# Side-chain substitutions in a nanobody against SycE

The target was the type III secretion chaperone SycE from Criblamydiaceae.

Target sequence: MNAQQDIKKIFHDLMTQKQGQVFLCSKDMTLRVFDDGSKLSMSCPVYFGSNYLPASVRDAIKKNPPFGSQFSLKTYFIVDEEHYRIFLNYIGSTEELTNMKFFRLMKEFEFMVEEWRIFLDEHDKQDLIYIWKNR

Starting nanobody, numbered sequentially rather than by an antibody scheme: QVQLQESGGGLVQAGGSLRLSCAASGSSFRPAAMGWYRQAPGKEREQVAGIYLDGRTKYADSVKGRFTISRDNDTVYLQMNSLKPEDTAVYYCAASFVVYINKPPEYSYWGQGTQVTVSS

Modelled complex:
């Protein structure tokens, strides 16, 4: 099975809709088309707490905006306090979006998701060390 | 380092209009939420309007129907019509890259403010 060909079919199906979504299980990614078919979003979890969201993690996403010269995609965070999850989210126009541009967009987004997962996991570990040292 | 800069403030007679702009300096800056706050002398800062990246907007009751917030990627605008003396305040632009399900954003980026004075 060709992964790039599967993504082409997913993109085509979404782009024929005015409102719809699909969950890519292998990528833990939600894709949505909305606003009368004019907007596409991609969403992936970047942090999952067991029973709380640590203050260090919440502070990290406020102080470290997910943009700059190092990143080509403009993304933001969605915090789900009820389920202790943080998502990285992208919203962009579907205008002039081709299969190839979509594939590149998705790959760049996946890279950013992985970088944020590593970064936030490191902050979680530092929070535990901090608490210990202040006993 | 991102800096927000407001412009478009000034002196206007009651019933008049002003249009505020807020732009980020430097590279591209596309926050999830942007907003306008105001603070009159002797009063606490209050939210006037907010706009989200998905297009949703929110307004304080005191300005609803008179003020309109809009955005163009990195720039947010506040169109203020039918101005009243009680709209006199320093107006601040704010931005956030963190949004919450079921509560307002916590704004991390703030402008220096622009004075709006409405004379009777």
């Amino acid at each position: 099975m060709n992964a790039q060909q599967d993504i082409k079919k997913i993109f085509h199906d979404l782009m024929t809709q005015k409102q719809g979504q699909v969950f890519l299980c292998s990528k833990d990614m939600t894709l949505r088309v909305f606003d009368d078919g004019s907007k596409l979003s991609m969403s992936c979890p970047v942090y999952f707490g067991s029973n709380y969201l640590p203050a260090s993690v919440r502070d990290a996403i406020k102080k470290n905006p997910p943009f700059g010269s190092q990143f080509s995609l403009k993304t933001y965070f969605i915090v789900d306090e009820e389920h202790y999850r943080i998502f990285l989210n992208y919203i962009g126009s579907t205008e002039e979006l081709t299969n190839m541009k979509f594939f590149r967009l998705m790959k760049e987004f996946e890279f950013m998701v992985e970088e944020w997962r590593i970064f936030l996991d490191e902050h979680d570990k530092q929070d535990l060390i901090y608490i210990w040292k202040n006993r | 380092q991102v800096q927000l800069q407001e412009s478009g403030g000034g002196l206007v007679q009651a019933g008049g209009s002003l249009r505020l702009s807020c732009a980020a300096s430097g590279s591209s800056f596309r926050p999830a939420a942007m907003g306008w706050y105001r603070q009159a002398p002797g009063k606490e800062r209050e939210q006037v309007a907010g706009i989200y990246l998905d297009g949703r907007t929110k307004y304080a009751d005191s300005v609803k129907g008179r003020f309109t917030i809009s955005r163009d990627n990195d720039t947010v605008y506040l169109q203020m019509n039918s101005l009243k003396p009680e709209d006199t305040a320093v107006y601040y632009c704010a931005a956030s890259f963190v949004v919450y399900i079921n509560k307002p954003p916590e704004y991390s980026y703030w402008g220096q403010g622009t004075q709006v004075t409405v004379s009777s």

All structures and binding effects here were predictions from modelled interfaces, not measurements.

## Trp98 and Asn106

The starting nanobody was the first template, the best design so far against which a variant was judged. It received tryptophan in place of Val98 and asparagine in place of Glu106, both in CDR3. Valine had packed against target Ile61, Lys62 and Phe77, while glutamate formed a salt bridge with that lysine.

The pair was expected to hurt binding badly. No reliable pose emerged, but crowding or the lost charge could have been responsible.

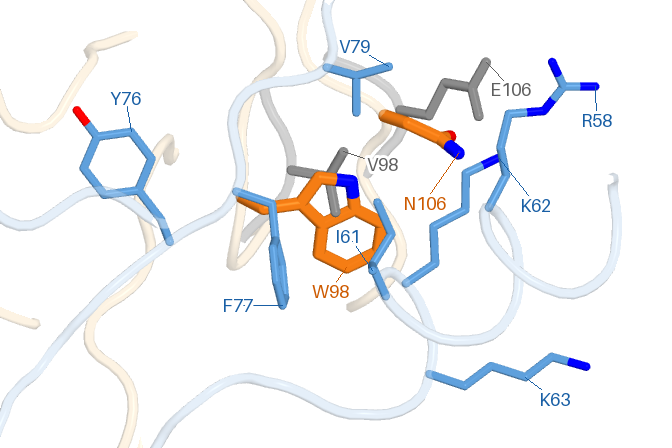
Trp98 and Asn106 overlaid on the template's pose near target Ile61, Lys62 and Phe77, with old side chains gray, new ones orange and target residues blue. In every panel, a dashed line is a polar contact in that particular model; the text counts only contacts that most of the models share.

## Leu54, Tyr97 and Leu100

This variant had leucine in place of Asp54, tyrosine in place of Phe97 and leucine in place of Tyr100. Asp54, in CDR2, had grazed target Phe34 and Ile91. Phe97 had contacted target Pro65, Pro66 and Phe67, and Tyr100 target Val79 and Glu81.

These substitutions were expected to hurt greatly. The nanobody could not be placed with confidence, leaving the cause unclear.

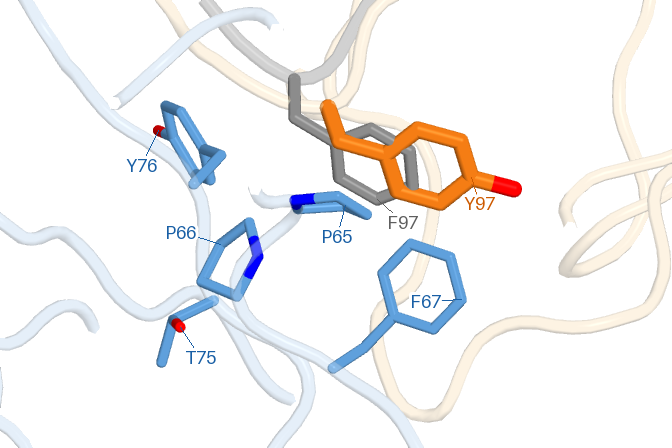
Tyr97 overlaid on the template's pose near target Pro65, Pro66 and Phe67.

## Met28, Phe99 and Val109

Next came methionine in place of Ser28 in CDR1, with phenylalanine in place of Val99 and valine in place of Tyr109 in CDR3. Ser28 and Tyr109 had only brushed the target. Val99 had packed on target Tyr76 and Ile78, its backbone hydrogen-bonding to target Phe77 and Val79.

The combination was expected to hurt severely, and its pose was uncertain. A ring at 99 may have disturbed the backbone pairing.

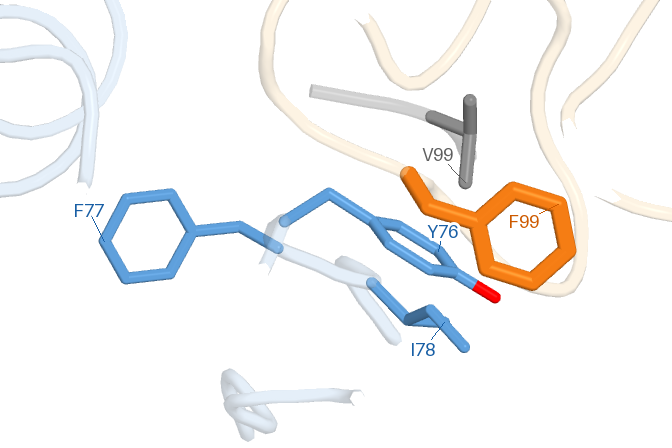
Phe99 overlaid on the template's pose beside target Tyr76, Phe77 and Ile78.

## Thr54 and Gly99

Threonine in place of the peripheral Asp54 accompanied glycine in place of Val99, which lay along the target's Tyr76–Val79 strand.

This too was expected to hurt badly, with no dependable pose. Valine favors an extended backbone, so flexible glycine may have loosened the strand pairing.

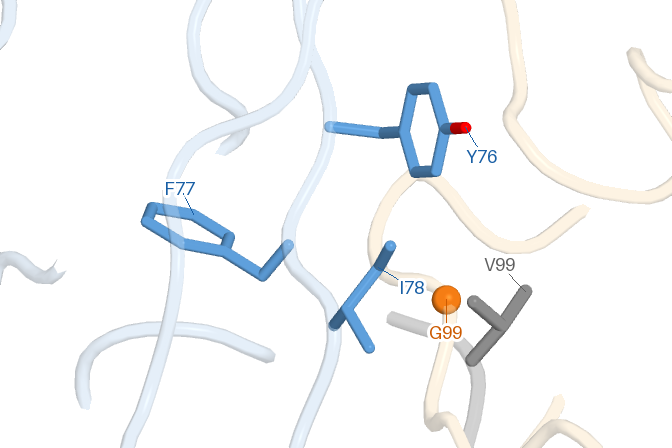
Gly99 overlaid on the template's pose beside target Tyr76, Phe77 and Ile78.

## Arg103

The sole substitution was arginine in place of Lys103, a CDR3 residue that formed a salt bridge with target Glu81.

It was expected to help, and the variant became the template. The bridge persisted, perhaps improved because arginine's flat guanidinium group can engage both oxygens of a carboxylate.

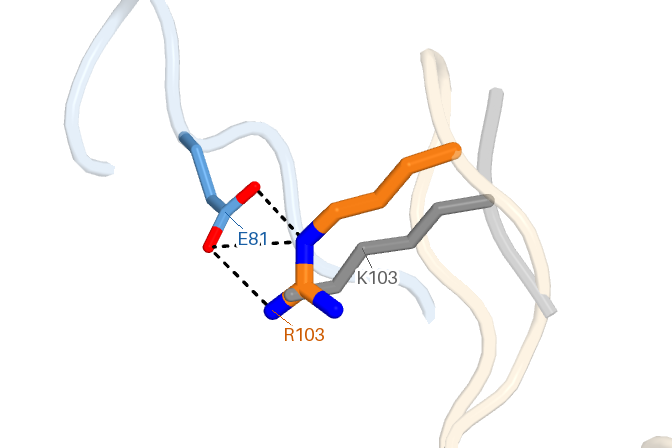
Arginine in place of Lys103, with target Glu81.

## Asn28, Gly32 and Leu97

The template received asparagine in place of Ser28, glycine in place of Ala32 and leucine in place of Phe97. Ser28 had hydrogen-bonded through its backbone to target Asn64, Ala32 had rested on target Tyr76, and Phe97 had paired backbones with target Phe77.

Together they were expected to hurt greatly. Without a trustworthy pose, the contacts offered no explanation.

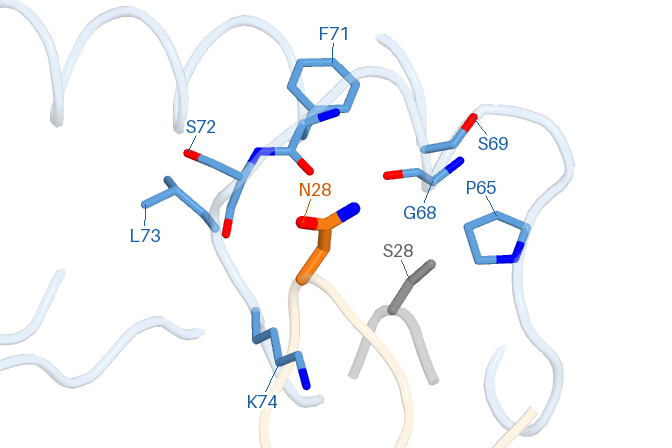
Asn28 overlaid on the template's pose near target Pro65, Gly68 and Lys74.

## Gly32

Glycine in place of Ala32, alone this time, removed the CDR1 methyl group that touched target Tyr76.

Even this small deletion was expected to hurt badly. The nanobody shifted and Gly32 made no stable contact. Binder Asp74 lost its salt bridge to target Lys74, and binder Val99 left target Ile78. The methyl may have steadied this particular template.

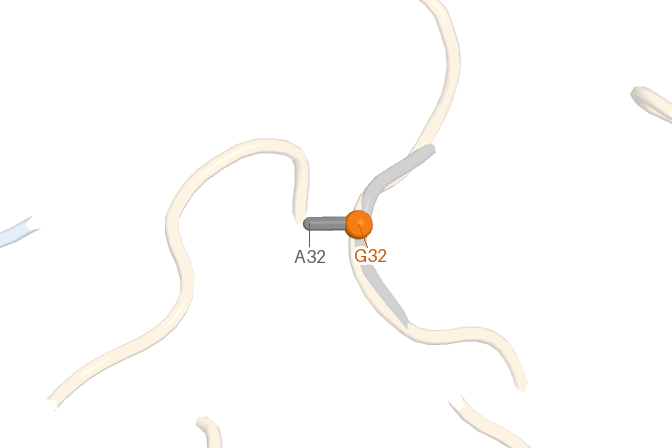
Glycine in place of Ala32, with the template overlaid on the new pose and no target residue near enough to draw.

## Ser30, Gly32 and Phe100

Glycine in place of Ala32 returned, with serine in place of Arg30 and phenylalanine in place of Tyr100. Ala32 had touched target Tyr76, Arg30 had packed on target Lys74 and paired backbones with Thr75, and Tyr100 had covered target Val79 and Glu81.

This set was expected to help and became the template. Ser30 and Phe100 kept those contacts, while Gly32 only skimmed the tyrosine. Binder Phe29 gained packing on target Asn64 and Pro65, although binder Val98 and Val99 lost some. Removing a positive charge beside the target's lysine may have contributed. Glycine's effect evidently depended on the accompanying substitutions.

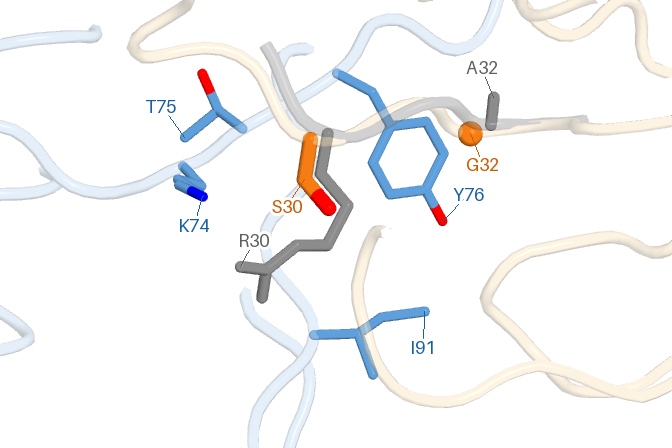
Ser30 and Gly32 with target Lys74, Thr75, Tyr76 and Ile91.

## Gln27, His100 and Trp101

This variant carried glutamine in place of Ser27, histidine in place of Phe100 and tryptophan in place of Ile101. Ser27 had hydrogen-bonded to target Asn64. Phe100 had packed on target Val79 and Glu81, and Ile101 on target Ile78 and Asp80.

The three were expected to hurt considerably. Gln27 touched target Phe67 instead, His100 hydrogen-bonded to target Glu81, and Trp101 traded target Ile78 for Phe87. The new contacts apparently failed to repay the lost ones.

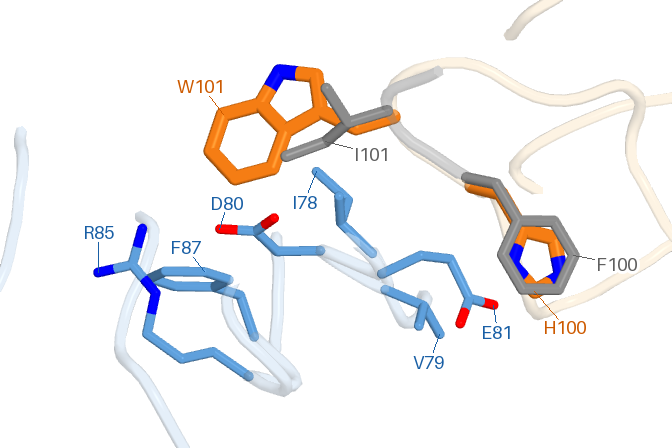
His100 and Trp101 with target Ile78, Val79, Asp80, Glu81 and Phe87.

## Asn28 and Ile97

Asparagine in place of Ser28 was combined with isoleucine in place of Phe97. The serine had lightly touched target Pro65 and Leu73–Thr75, while the phenylalanine offered only backbone pairing with target Phe77.

Expected to help, the pair was carried forward. Asn28 packed on target Pro65 and hydrogen-bonded to the target backbone at Gly68 and Thr75. Ile97 kept the pairing and reached target Lys62. Either residue's added contacts could explain the gain.

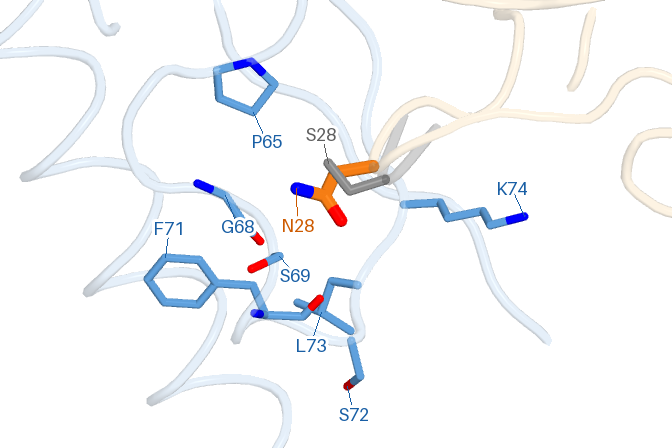
Asn28 with target Pro65, Gly68, Leu73 and Lys74.

## Asp29, Lys30 and Tyr98

The substitutions were aspartate in place of Phe29, lysine in place of Ser30 and tyrosine in place of Val98. Phe29 had nestled among target Lys63–Pro65, Phe77 and Trp116. Ser30 had adjoined target Lys74 and Thr75, and Val98 target Ile61, Phe77 and Val79.

They were expected to hurt severely, and no credible pose was found. Burying a carboxylate, bringing two lysines together and crowding the valine's site were all plausible costs.

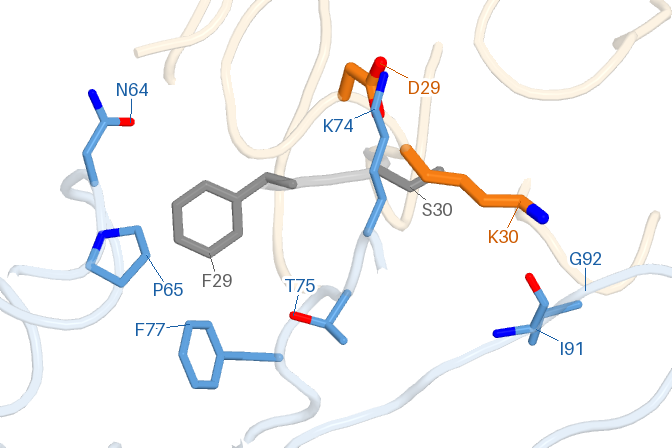
Asp29 and Lys30 overlaid on the template's pose near target Asn64, Pro65, Lys74 and Phe77.

## Tyr29

Tyrosine in place of Phe29 added a hydroxyl to the ring in that same pocket.

It was expected to make little difference, so the template stood. Tyr29 still packed on target Pro65, Phe77 and Trp116, and hydrogen-bonded to the backbone of target Lys63. That bond may merely have offset the cost of stripping water from the hydroxyl.

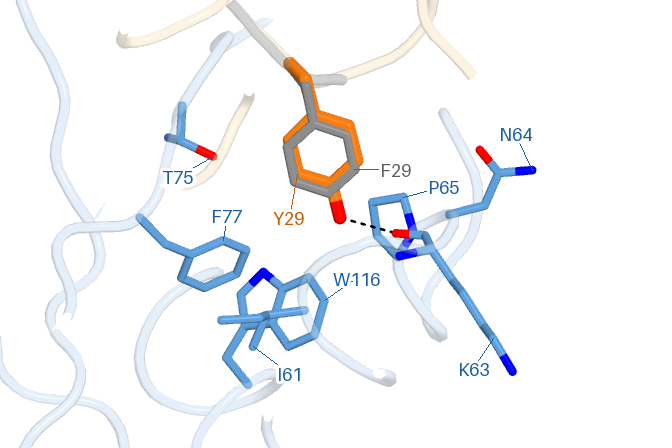
Tyr29 with target Lys63, Pro65, Phe77 and Trp116.

## Ala27, Gln30 and Ala97

This variant had alanine in place of Ser27, glutamine in place of Ser30 and alanine in place of Ile97. Ser27 had hydrogen-bonded to target Asn64. Ser30 and Ile97 had packed on target Lys74 and Lys62, respectively, and paired backbones with target Thr75 and Phe77.

The combination was expected to help and became the template. Gln30 spread across target Lys74–Tyr76 and hydrogen-bonded to the backbone of target Ile91, while Ala97 kept only its backbone pairing. The backbone of Ala27 bonded to target Lys74, and those of binder Gly26 and Asn28 to target Asn64. This network probably outweighed what binder Asn28 and Phe29 lost, including their respective contacts with target Thr75 and Phe77.

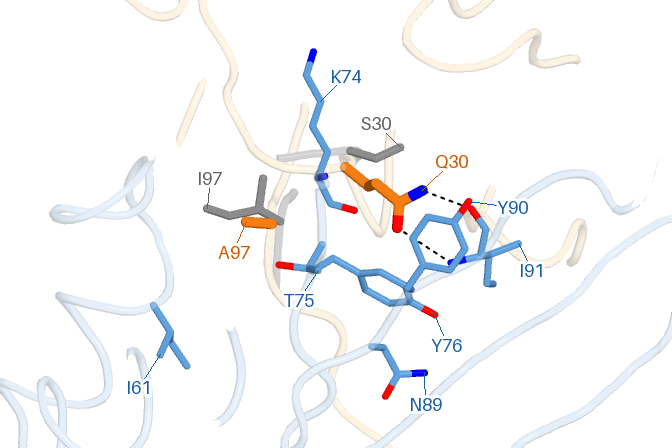
Gln30 and Ala97 with target Ile61, Lys74, Thr75, Tyr76 and Ile91.

## Ser28 and Leu97

Serine in place of Asn28 came with leucine in place of Ala97. Asn28 had engaged target Asn64 and Pro65, and Ala97 the backbone of target Phe77.

Both together were expected to hurt greatly. Ser28 touched target Pro65 and Gly68, but it and binder Gly26 lost their bonds to target Asn64. Leu97 added no packing. A loosened CDR1 was a likely cause.

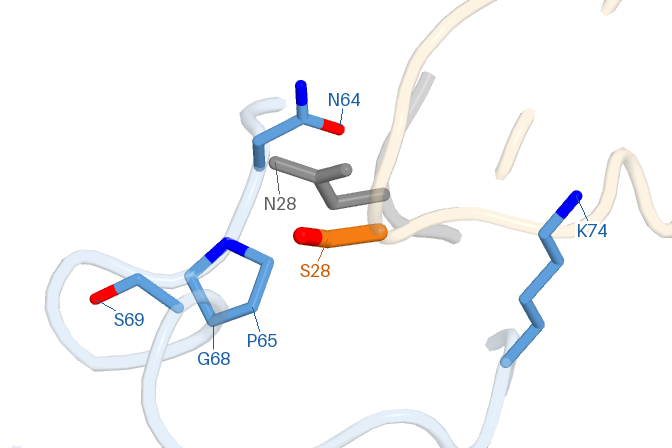
Ser28 with target Asn64, Pro65 and Gly68.

## His53, Ala54 and Asp106

The template received histidine in place of Leu53, alanine in place of Asp54 and aspartate in place of Glu106. Leu53, in CDR2, had packed on target Tyr76 and Ile91; the other two now made only glancing contact.

These substitutions were expected to hurt badly. The pose moved, none of the new residues held a contact, and CDR1 lost backbone bonds to target Asn64 and Lys74. Polar histidine may have suited leucine's hydrophobic patch poorly.

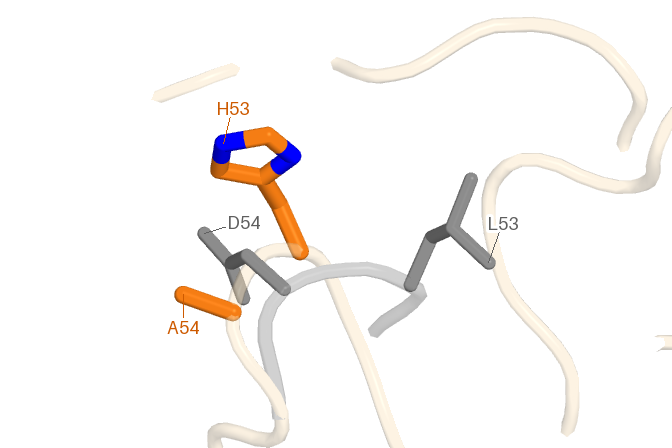
His53 and Ala54, with the template overlaid on the new pose and no target residue near enough to draw.

## Gly28, Tyr30 and Tyr99

Here there was glycine in place of Asn28, tyrosine in place of Gln30 and tyrosine in place of Val99. Asn28 had held target Asn64 and Pro65, Gln30 had spanned target Lys74–Tyr76 and Ile91, and Val99 had packed on target Tyr76.

The variant was expected to hurt binding severely. Gly28 made only faint contact, and Tyr30 lost target Tyr76 and Ile91. Tyr99 kept its backbone pairing and packed on target Ile78, so the damage may have lain chiefly in CDR1.

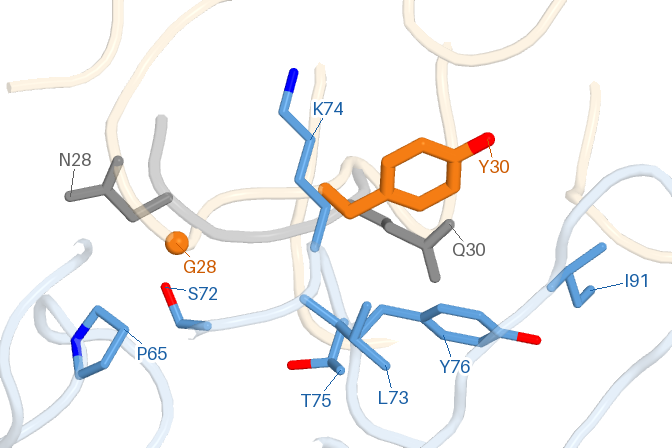
Gly28 and Tyr30 with target Pro65, Lys74, Thr75, Tyr76 and Ile91.

## Thr29, Trp30 and Glu97

This variant combined threonine in place of Phe29, tryptophan in place of Gln30 and glutamate in place of Ala97. Phe29 had packed on target Asn64, Gln30 had reached target Tyr76 and Ile91, and Ala97 had paired with target Phe77.

These were expected to hurt greatly. Thr29 scarcely met the target, Trp30 retained only target Lys74 and Thr75, and Glu97 added nothing. Binder residues 26–28 lost their backbone bonds to the target, again suggesting a displaced CDR1.

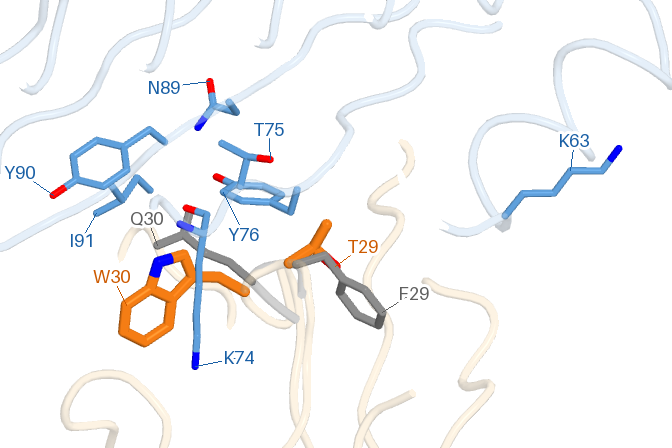
Thr29 and Trp30 with target Lys74, Thr75, Tyr76 and Ile91.

## The resulting design

The best design carried Ala27, Asn28, Gln30, Gly32, Ala97, Phe100 and Arg103. Its interface was modelled with confidence, and it was expected to bind far better than the starting nanobody.

Final sequence: QVQLQESGGGLVQAGGSLRLSCAASGANFQPGAMGWYRQAPGKEREQVAGIYLDGRTKYADSVKGRFTISRDNDTVYLQMNSLKPEDTAVYYCAASAVVFINRPPEYSYWGQGTQVTVSS

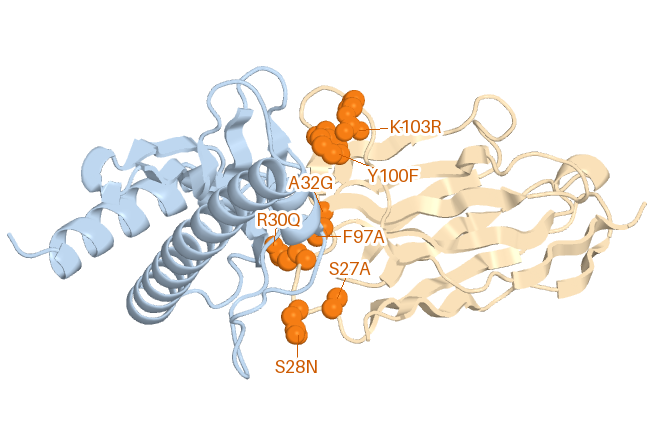
The final complex, with the target pale blue, the binder pale orange and side chains differing from the start as orange spheres.

## What the predictions favored

The predictions favored a CDR3 that paired backbones with target Phe77 and Val79 through binder positions 97, 99 and 101. Alanine sufficed at 97, with valines at 98 and 99, phenylalanine at 100 and isoleucine at 101 supplying the packing. Arginine was preferred to lysine at 103, opposite target Glu81.

In CDR1 they favored backbone bonds to target Asn64 and Lys74, asparagine at 28, an aromatic ring at 29, and glutamine at 30 reaching target Ile91. Binder Leu53 provided a hydrophobic contact with target Tyr76 and Ile91.

Choices to avoid included aromatic residues at 98 or 99, glycine at 99, small polar residues at 29, rings at 30 and histidine at 53. All appeared only alongside other substitutions, so their individual costs remained uncertain.